A designed minibinder on a helix-turn-helix domain protein

A strand tyrosine is the most distinctive residue of the site studied here: its aromatic ring lies where a strand and a helix of the binder both reach the target. The target is a helix-turn-helix domain protein from the Terrabacteria group, and the sequence used may be only one domain of it. The binder is a minibinder of 65 residues. Structures and outcomes alike are computed, not measured: a structure prediction model supplies the effects described, and real binding may differ.

Target sequence: MKRVVCLLSELPCACMNEPIGQRIARLRNELGWTQQELAERLAISRVAVSHIELGLSVPGERTITLLAGLFKREPLQLVAGTDYPPARAERLPFVTCRYTEVELQLALLARDCEWIAAVGPIATGRATAILDEWRIRLERLTQETTDRRELDLLAAARRNLDRYL
Starting binder sequence: MRVKRVEPLENGWLLIFFSDPRVFALVKDDEIYIYIEPSKYAPELSEEEWYEVLEGISRVIEEYR

The tyrosine is the target's Y99. In the starting design, the binder's fourth strand runs along the target strand containing F94 to Y99, with backbone hydrogen bonds from I32 to Y99 and from I34 to T96 and C97. The binder's helix lies over the target's L104, L108 and R111, with L54 touching Y99, L104 and L108, and I57 touching L104. Charged pairs sit around this greasy centre, among them binder E31 with target R98 and binder E62 with target R140. Each mutant below is compared with the parent, the best design so far.

The first mutant carries Y35F. Y35 sits in the binder's fourth strand and rests on the target's T65, P75 and V95. In this model, Y35F renders the binder no more or less sticky toward the target, so the starting design remains the parent. F35 makes only light contact with P93, V95 and T96, and neighbouring I36 loses T96. The ring is kept, so the hydroxyl probably contributes little.

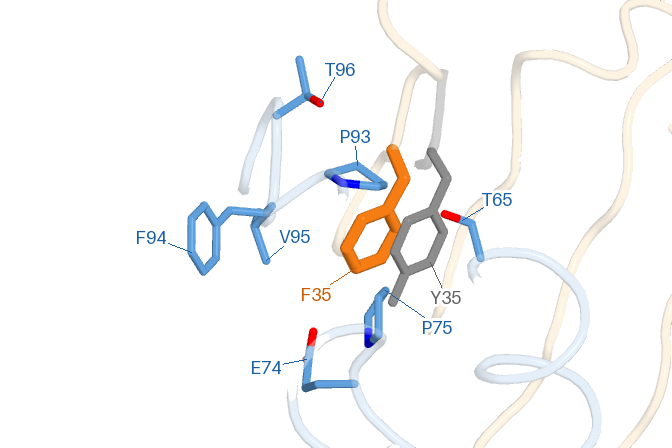
Close-up of Y35F, with the old side chain in gray, the new one in orange and the target's residues, including T65, P75 and V95, in blue. Throughout, dashed lines are the polar contacts of just the one model drawn; the text goes by what most predictions agree on, which may be fewer bonds.

The next mutant is E62L, late in the binder's helix. E62 forms a salt bridge with the target's R140 but also lies near the acidic E101. What E62L produces, where the target is concerned, is predicted to be essentially unaltered binding, and the parent stays. L62 only grazes R140. Losing the attraction to R140 may be offset by relief from the like charge of E101.

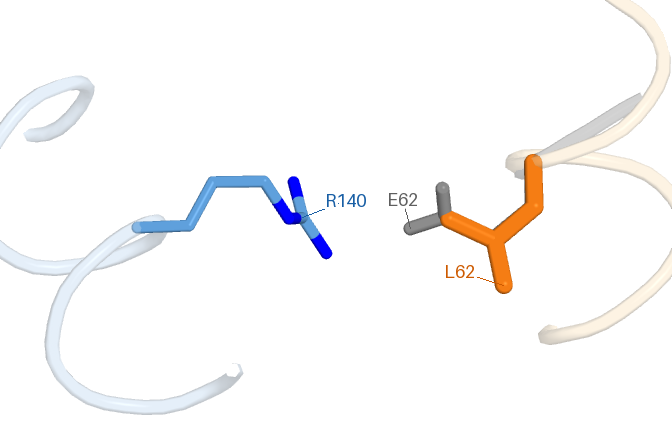
Close-up of E62L beside the target's R140, with the old binder laid onto the new pose.

I32M changes a residue of the binder's fourth strand. I32 shares a backbone hydrogen bond with the target's Y99 and packs against Y99 and L104. Consequence of I32M: weakened binding, by prediction, and the parent is kept. M32 retains all these contacts and adds E101, so the contacts do not explain the loss. One possibility is that the more flexible methionine gives up more freedom on binding.

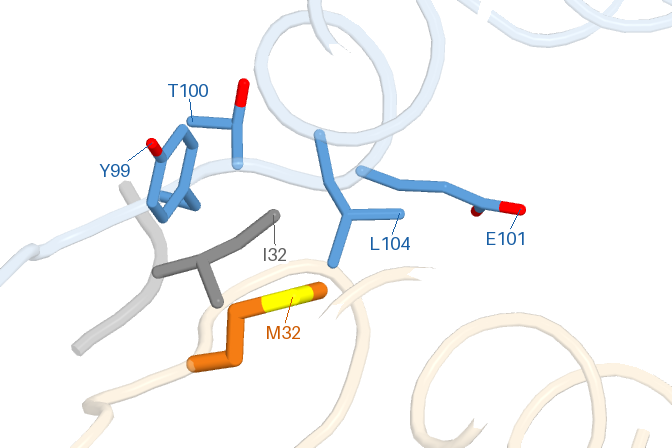
Close-up of I32M, with the target's Y99, E101 and L104 among the residues drawn.

I61Y lies in the binder's helix, where I61 makes only marginal contact with the target's E101. For I61Y against the parent, predicted binding is close to a tie, and the parent does not change. Y61 now packs against E101, while binder Y35 loses P75. An aromatic ring against a charged side chain may simply gain little here.

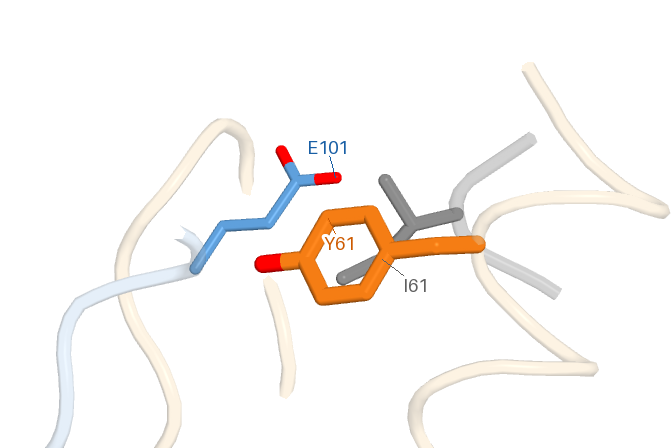
Close-up of I61Y and the target's E101.

K28L is examined next. K28 sits in the binder's third strand and has no steady contact with the target. Binding to the target is predicted to be enhanced by the edit, and the K28L mutant becomes the parent. L28 has no steady contact either, and the only change nearby is that binder Y51 trades L108 for A107. The contacts do not explain the gain.

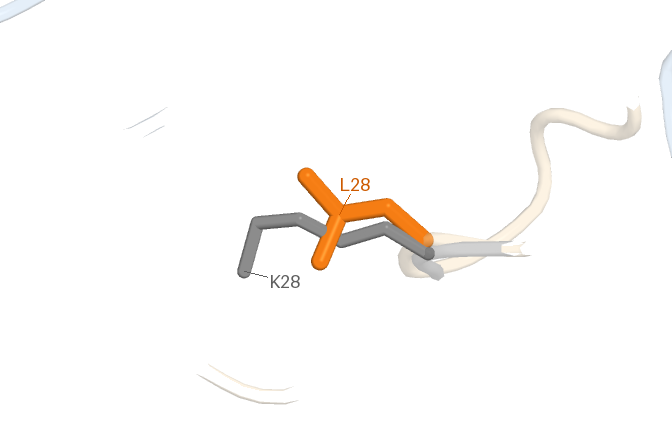
Close-up of K28L, with the old binder laid onto the new pose and no target residue close enough to be drawn.

L54V/E55Q alters two neighbours in the binder's helix. L54 packs on the target's Y99, L104 and L108, while E55 has only a slight contact with L108. The model expects L54V/E55Q to render the binder far less sticky toward the target, and the K28L parent stands. V54 keeps L104 and L108 but loses Y99, and Q55 still grazes L108. The shorter valine may fill the space less well, though the share of each edit is unknown.

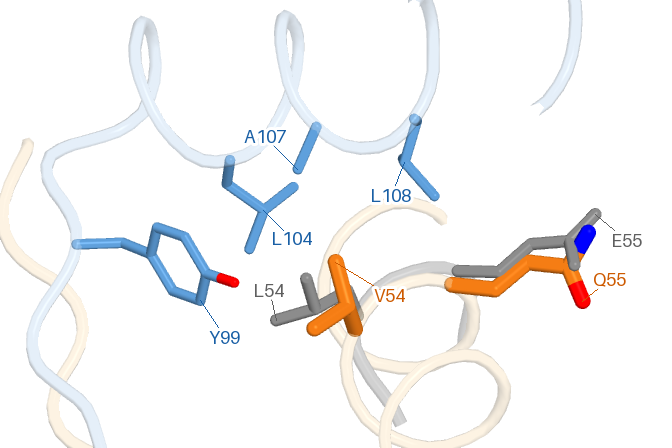
Close-up of L54V/E55Q, with the target's Y99, L104 and L108 among the residues drawn.

D30Y/E37D/L54A combines two loop edits with one in the helix. In the binder, D30 has a backbone hydrogen bond with the target's E101 and lies near the acidic E150, E37 lightly touches F94, and L54 packs on Y99, L104 and L108. What the three edits produce, where the target is concerned, is weaker predicted binding, and the parent is unchanged. Y30 keeps its backbone bond, D37 has no steady contact, and A54 loses Y99. The binder also shifts, bringing its E7 into a salt bridge with target R62. The small alanine leaves less greasy surface, but the loss cannot be pinned on any one edit.

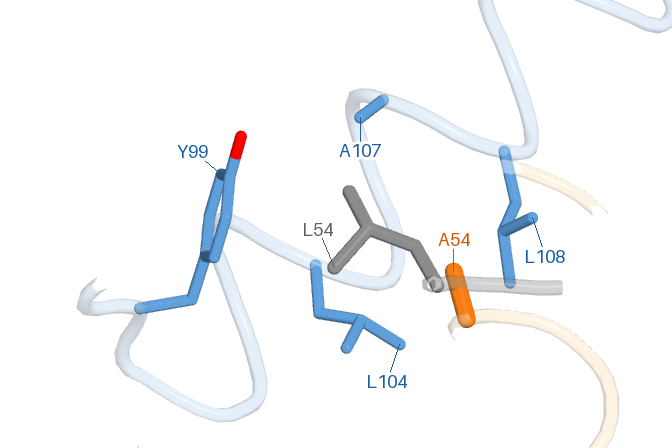
Close-up of L54A from this mutant, with the target's Y99, L104 and L108 among the residues drawn.

Y51F removes a hydroxyl from the binder's helix. In the parent, Y51 packs on the target's A107 and R111. Consequence of Y51F: predicted binding is preserved, near enough, and the parent remains. F51 still packs on R111 but gives up A107. The ring is retained, and the hydroxyl makes no hydrogen bond to the target in this parent, so little seems to be lost.

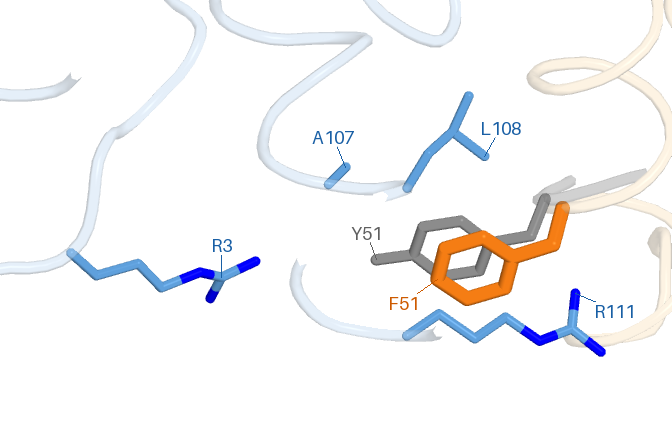
Close-up of Y51F, with the target's A107, L108 and R111 among the residues drawn.

I34Y/E55I pairs an edit in the binder's fourth strand with one in its helix. I34 shares backbone hydrogen bonds with the target's T96 and C97 and packs on C97 and Y99, while E55 grazes L108. Set against I34Y/E55I, the parent has a large predicted advantage in binding and is kept. Y34 has only slight contact with R98 and Y99, its backbone bonds are gone, and the binder shifts, with I32 and D30 losing theirs as well. The bulkier tyrosine may not fit against the target strand, although E55I could also contribute.

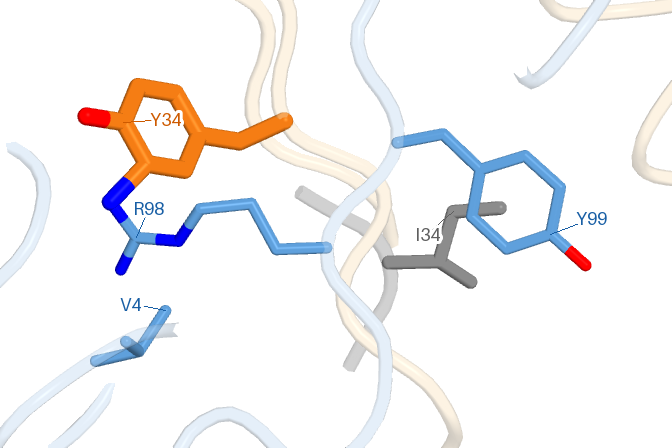
Close-up of I34Y from this mutant, near the target's R98 and Y99, with the old binder laid onto the new pose.

N11R/I57Y joins a loop edit to a helix edit. N11 has no steady contact with the target, and I57 packs on L104. Binding to the target is predicted to be greatly diminished by the pair, and the parent stays in place. The model cannot place R11 or Y57 with any certainty, so no new contacts can be described. Tyrosine may be too large for the place isoleucine takes beside L104, but the two edits were not separated.

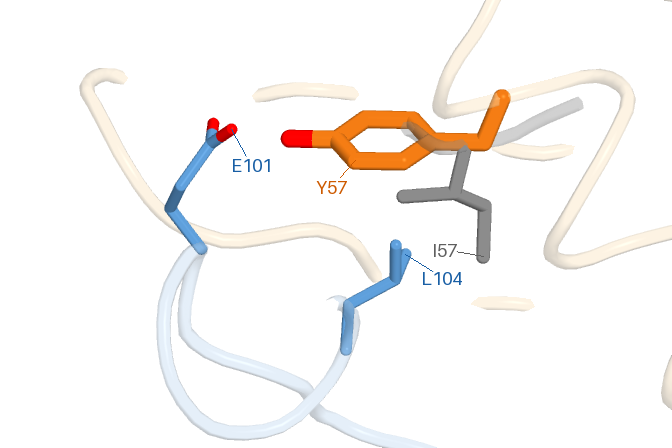
Close-up of I57Y from this mutant, with the target's E101 and L104.

I36M/I57V exchanges greasy side chains in the binder's fourth strand and helix. I36 packs on the target's T96, and I57 packs on L104. In this model, I36M/I57V renders the binder about as sticky toward the target as before, and the parent is retained. M36 gains a backbone hydrogen bond with F94 and packs on F94 and T96, while V57 still covers L104. Both replacements remain nonpolar, which may be why little changes.

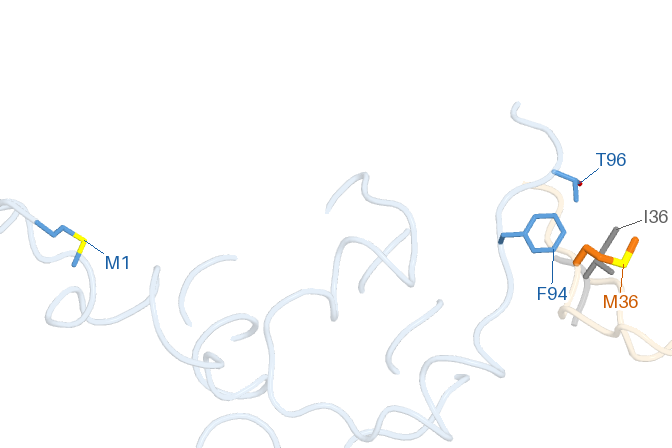
Close-up of I36M from this mutant, with the target's F94 and T96 among the residues drawn.

E37R reverses a charge in the loop after the binder's fourth strand. E37 makes only a light contact with the target's F94. What E37R produces, where the target is concerned, is tighter predicted binding, and the mutant, carrying K28L and E37R, becomes the parent. R37 forms a salt bridge with the target's E61, and binder E7 pairs with target R62. The attraction between R37 and the acidic E61 is a likely reason for the gain.

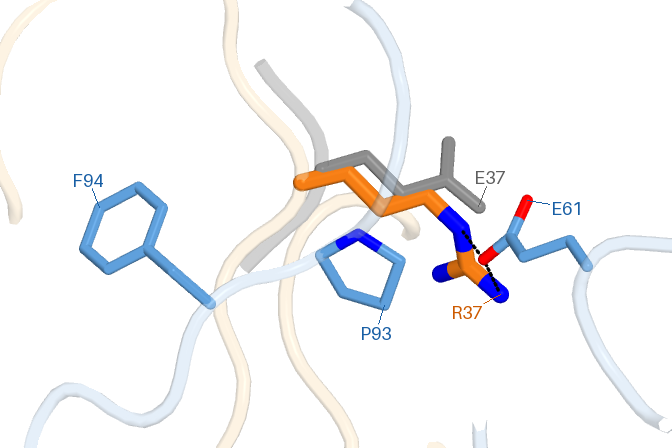
Close-up of E37R, with the target's E61, P93 and F94.

I36E/R37K/L54A edits strand, loop and helix together. In the new parent, I36 has a backbone hydrogen bond with the target's F94 and packs on F94 and T96, R37 pairs with E61, and L54 covers Y99, L104 and L108. Consequence of the three edits: predicted binding is roughly preserved, and the parent stays. E36 keeps its partner's contacts, K37 loses the salt bridge and only grazes P93 and F94, and A54 loses Y99. Binder Y51 gains L108 and a hydrogen bond to D112, which may compensate for these losses.

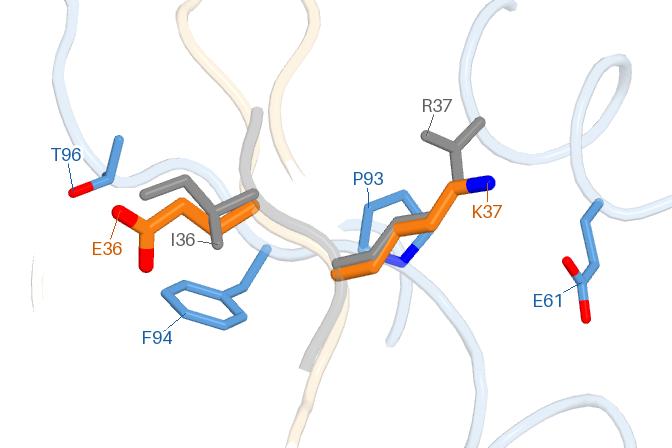
Close-up of I36E/R37K from this mutant, with the target's E61, P93, F94 and T96.

E47R reverses a charge near the start of the binder's helix, where E47 lies close to the target's E114, a like charge. For E47R against the parent, the model predicts something near a tie, and the parent is not replaced. R47 forms a salt bridge with E114. Charged groups give up water to pair, so such a bridge may add little by itself.

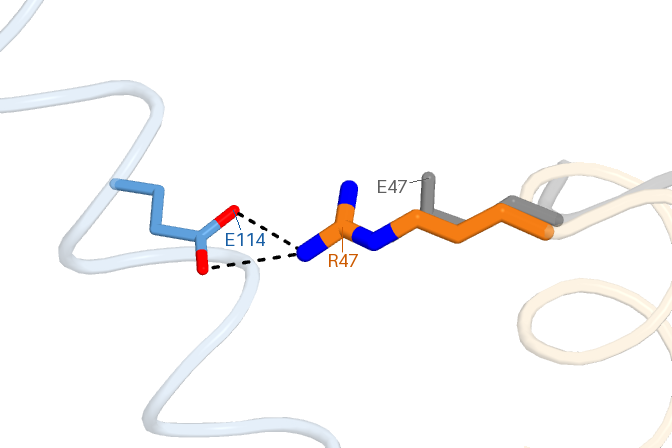
Close-up of E47R and the target's E114.

E10P/E47R sets the same helix edit beside one in a binder loop. E10 lightly touches the target's E40, and E47 again lies near E114. Binding to the target is predicted to be enhanced by the pair, and both edits join K28L and E37R in the new parent. P10 grazes E40 and A43, and R47 pairs with E114. Since E47R alone changes little, E10P seems to matter, at least in this company, perhaps because it removes a negative charge beside E40.

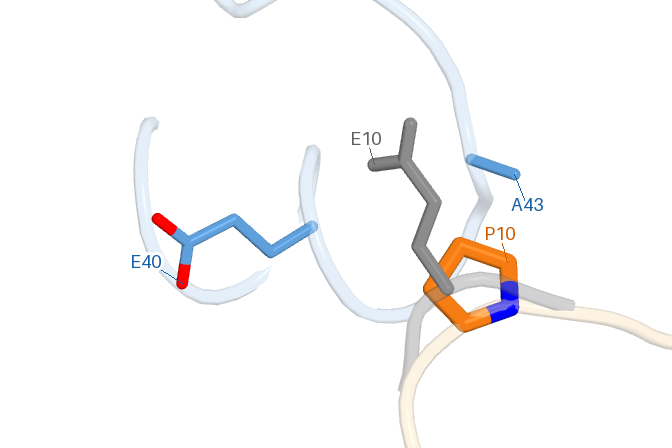
Close-up of E10P from this mutant, with the target's E40 and A43.

L26I/E31G/E48V changes the binder's third strand, fourth strand and helix. L26 packs on the target's L66, E31 barely meets Y99, and E48 has no steady contact. The model expects L26I/E31G/E48V to render the binder stickier toward the target, and all three edits are carried forward. I26 only brushes T65 and L66, G31 still grazes Y99, and V48 touches nothing steadily. Binder D29 and D30 now both pair with target K72. Removing the acidic E31 may favour this arrangement, but the edits were not tested apart.

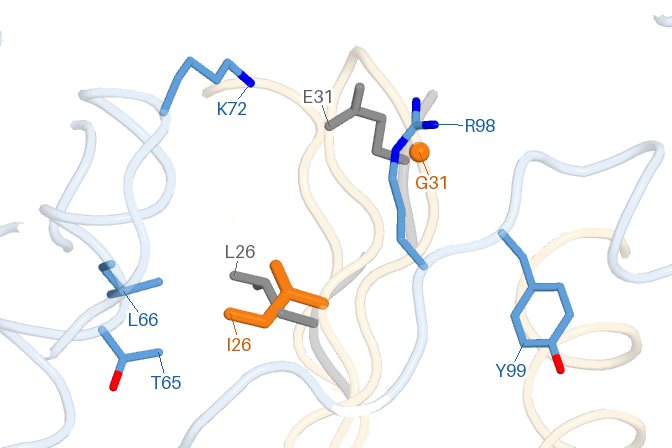
Close-up of L26I/E31G from this mutant, with the target's T65, L66, K72 and Y99 among the residues drawn.

This last mutant is the overall best, and its predicted binding is far better than that of the starting design. It carries E10P, L26I, K28L, E31G, E37R, E47R and E48V.

Final binder sequence: MRVKRVEPLPNGWLLIFFSDPRVFAIVLDDGIYIYIRPSKYAPELSRVEWYEVLEGISRVIEEYR

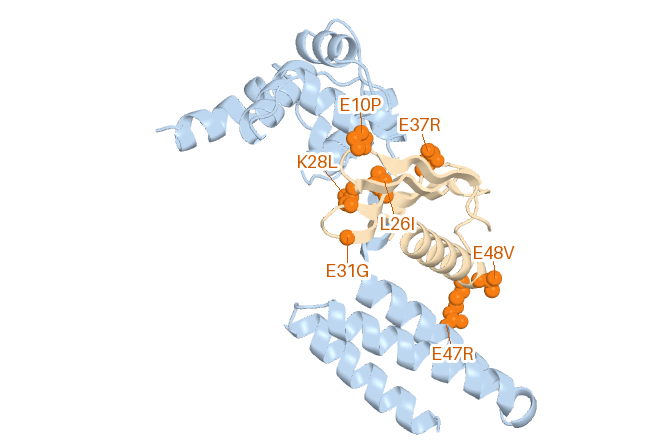
The whole final complex, with the target in pale blue, the binder in pale orange and the side chains that differ from the start as orange spheres.

What this target wants, as far as the predictions show, is a nonpolar centre with matched charges around it. Binder positions 32 and 34 lie along the target strand that ends in Y99. Isoleucine is favored at 32, where methionine alone is predicted to be worse, and probably at 34, where tyrosine fails alongside another edit. In the helix, positions 54 and 57 cover L104. Leucine at 54 also reaches Y99 and L108 and looks the safer choice, although alanine is tolerated in one combination. At 57, isoleucine or valine serves, while tyrosine is best avoided, with the doubt that it was tried only beside N11R. Position 36 is permissive, and at 35 and 51 an aromatic ring appears to suffice without its hydroxyl.

Around this centre, the predictions favor arginine at 37, facing the target's E61, which has the clearest support of any charge edit. Arginine at 47 suits E114 but does little alone, and acidic residues at 29 and 30 can pair with K72. The salt bridge from position 62 to R140 seems dispensable. An acidic side chain at 10, beside E40, is probably better avoided. The benefit of leucine at 28 is predicted without a contact to explain it, and is a reminder that a residue can matter without touching the target.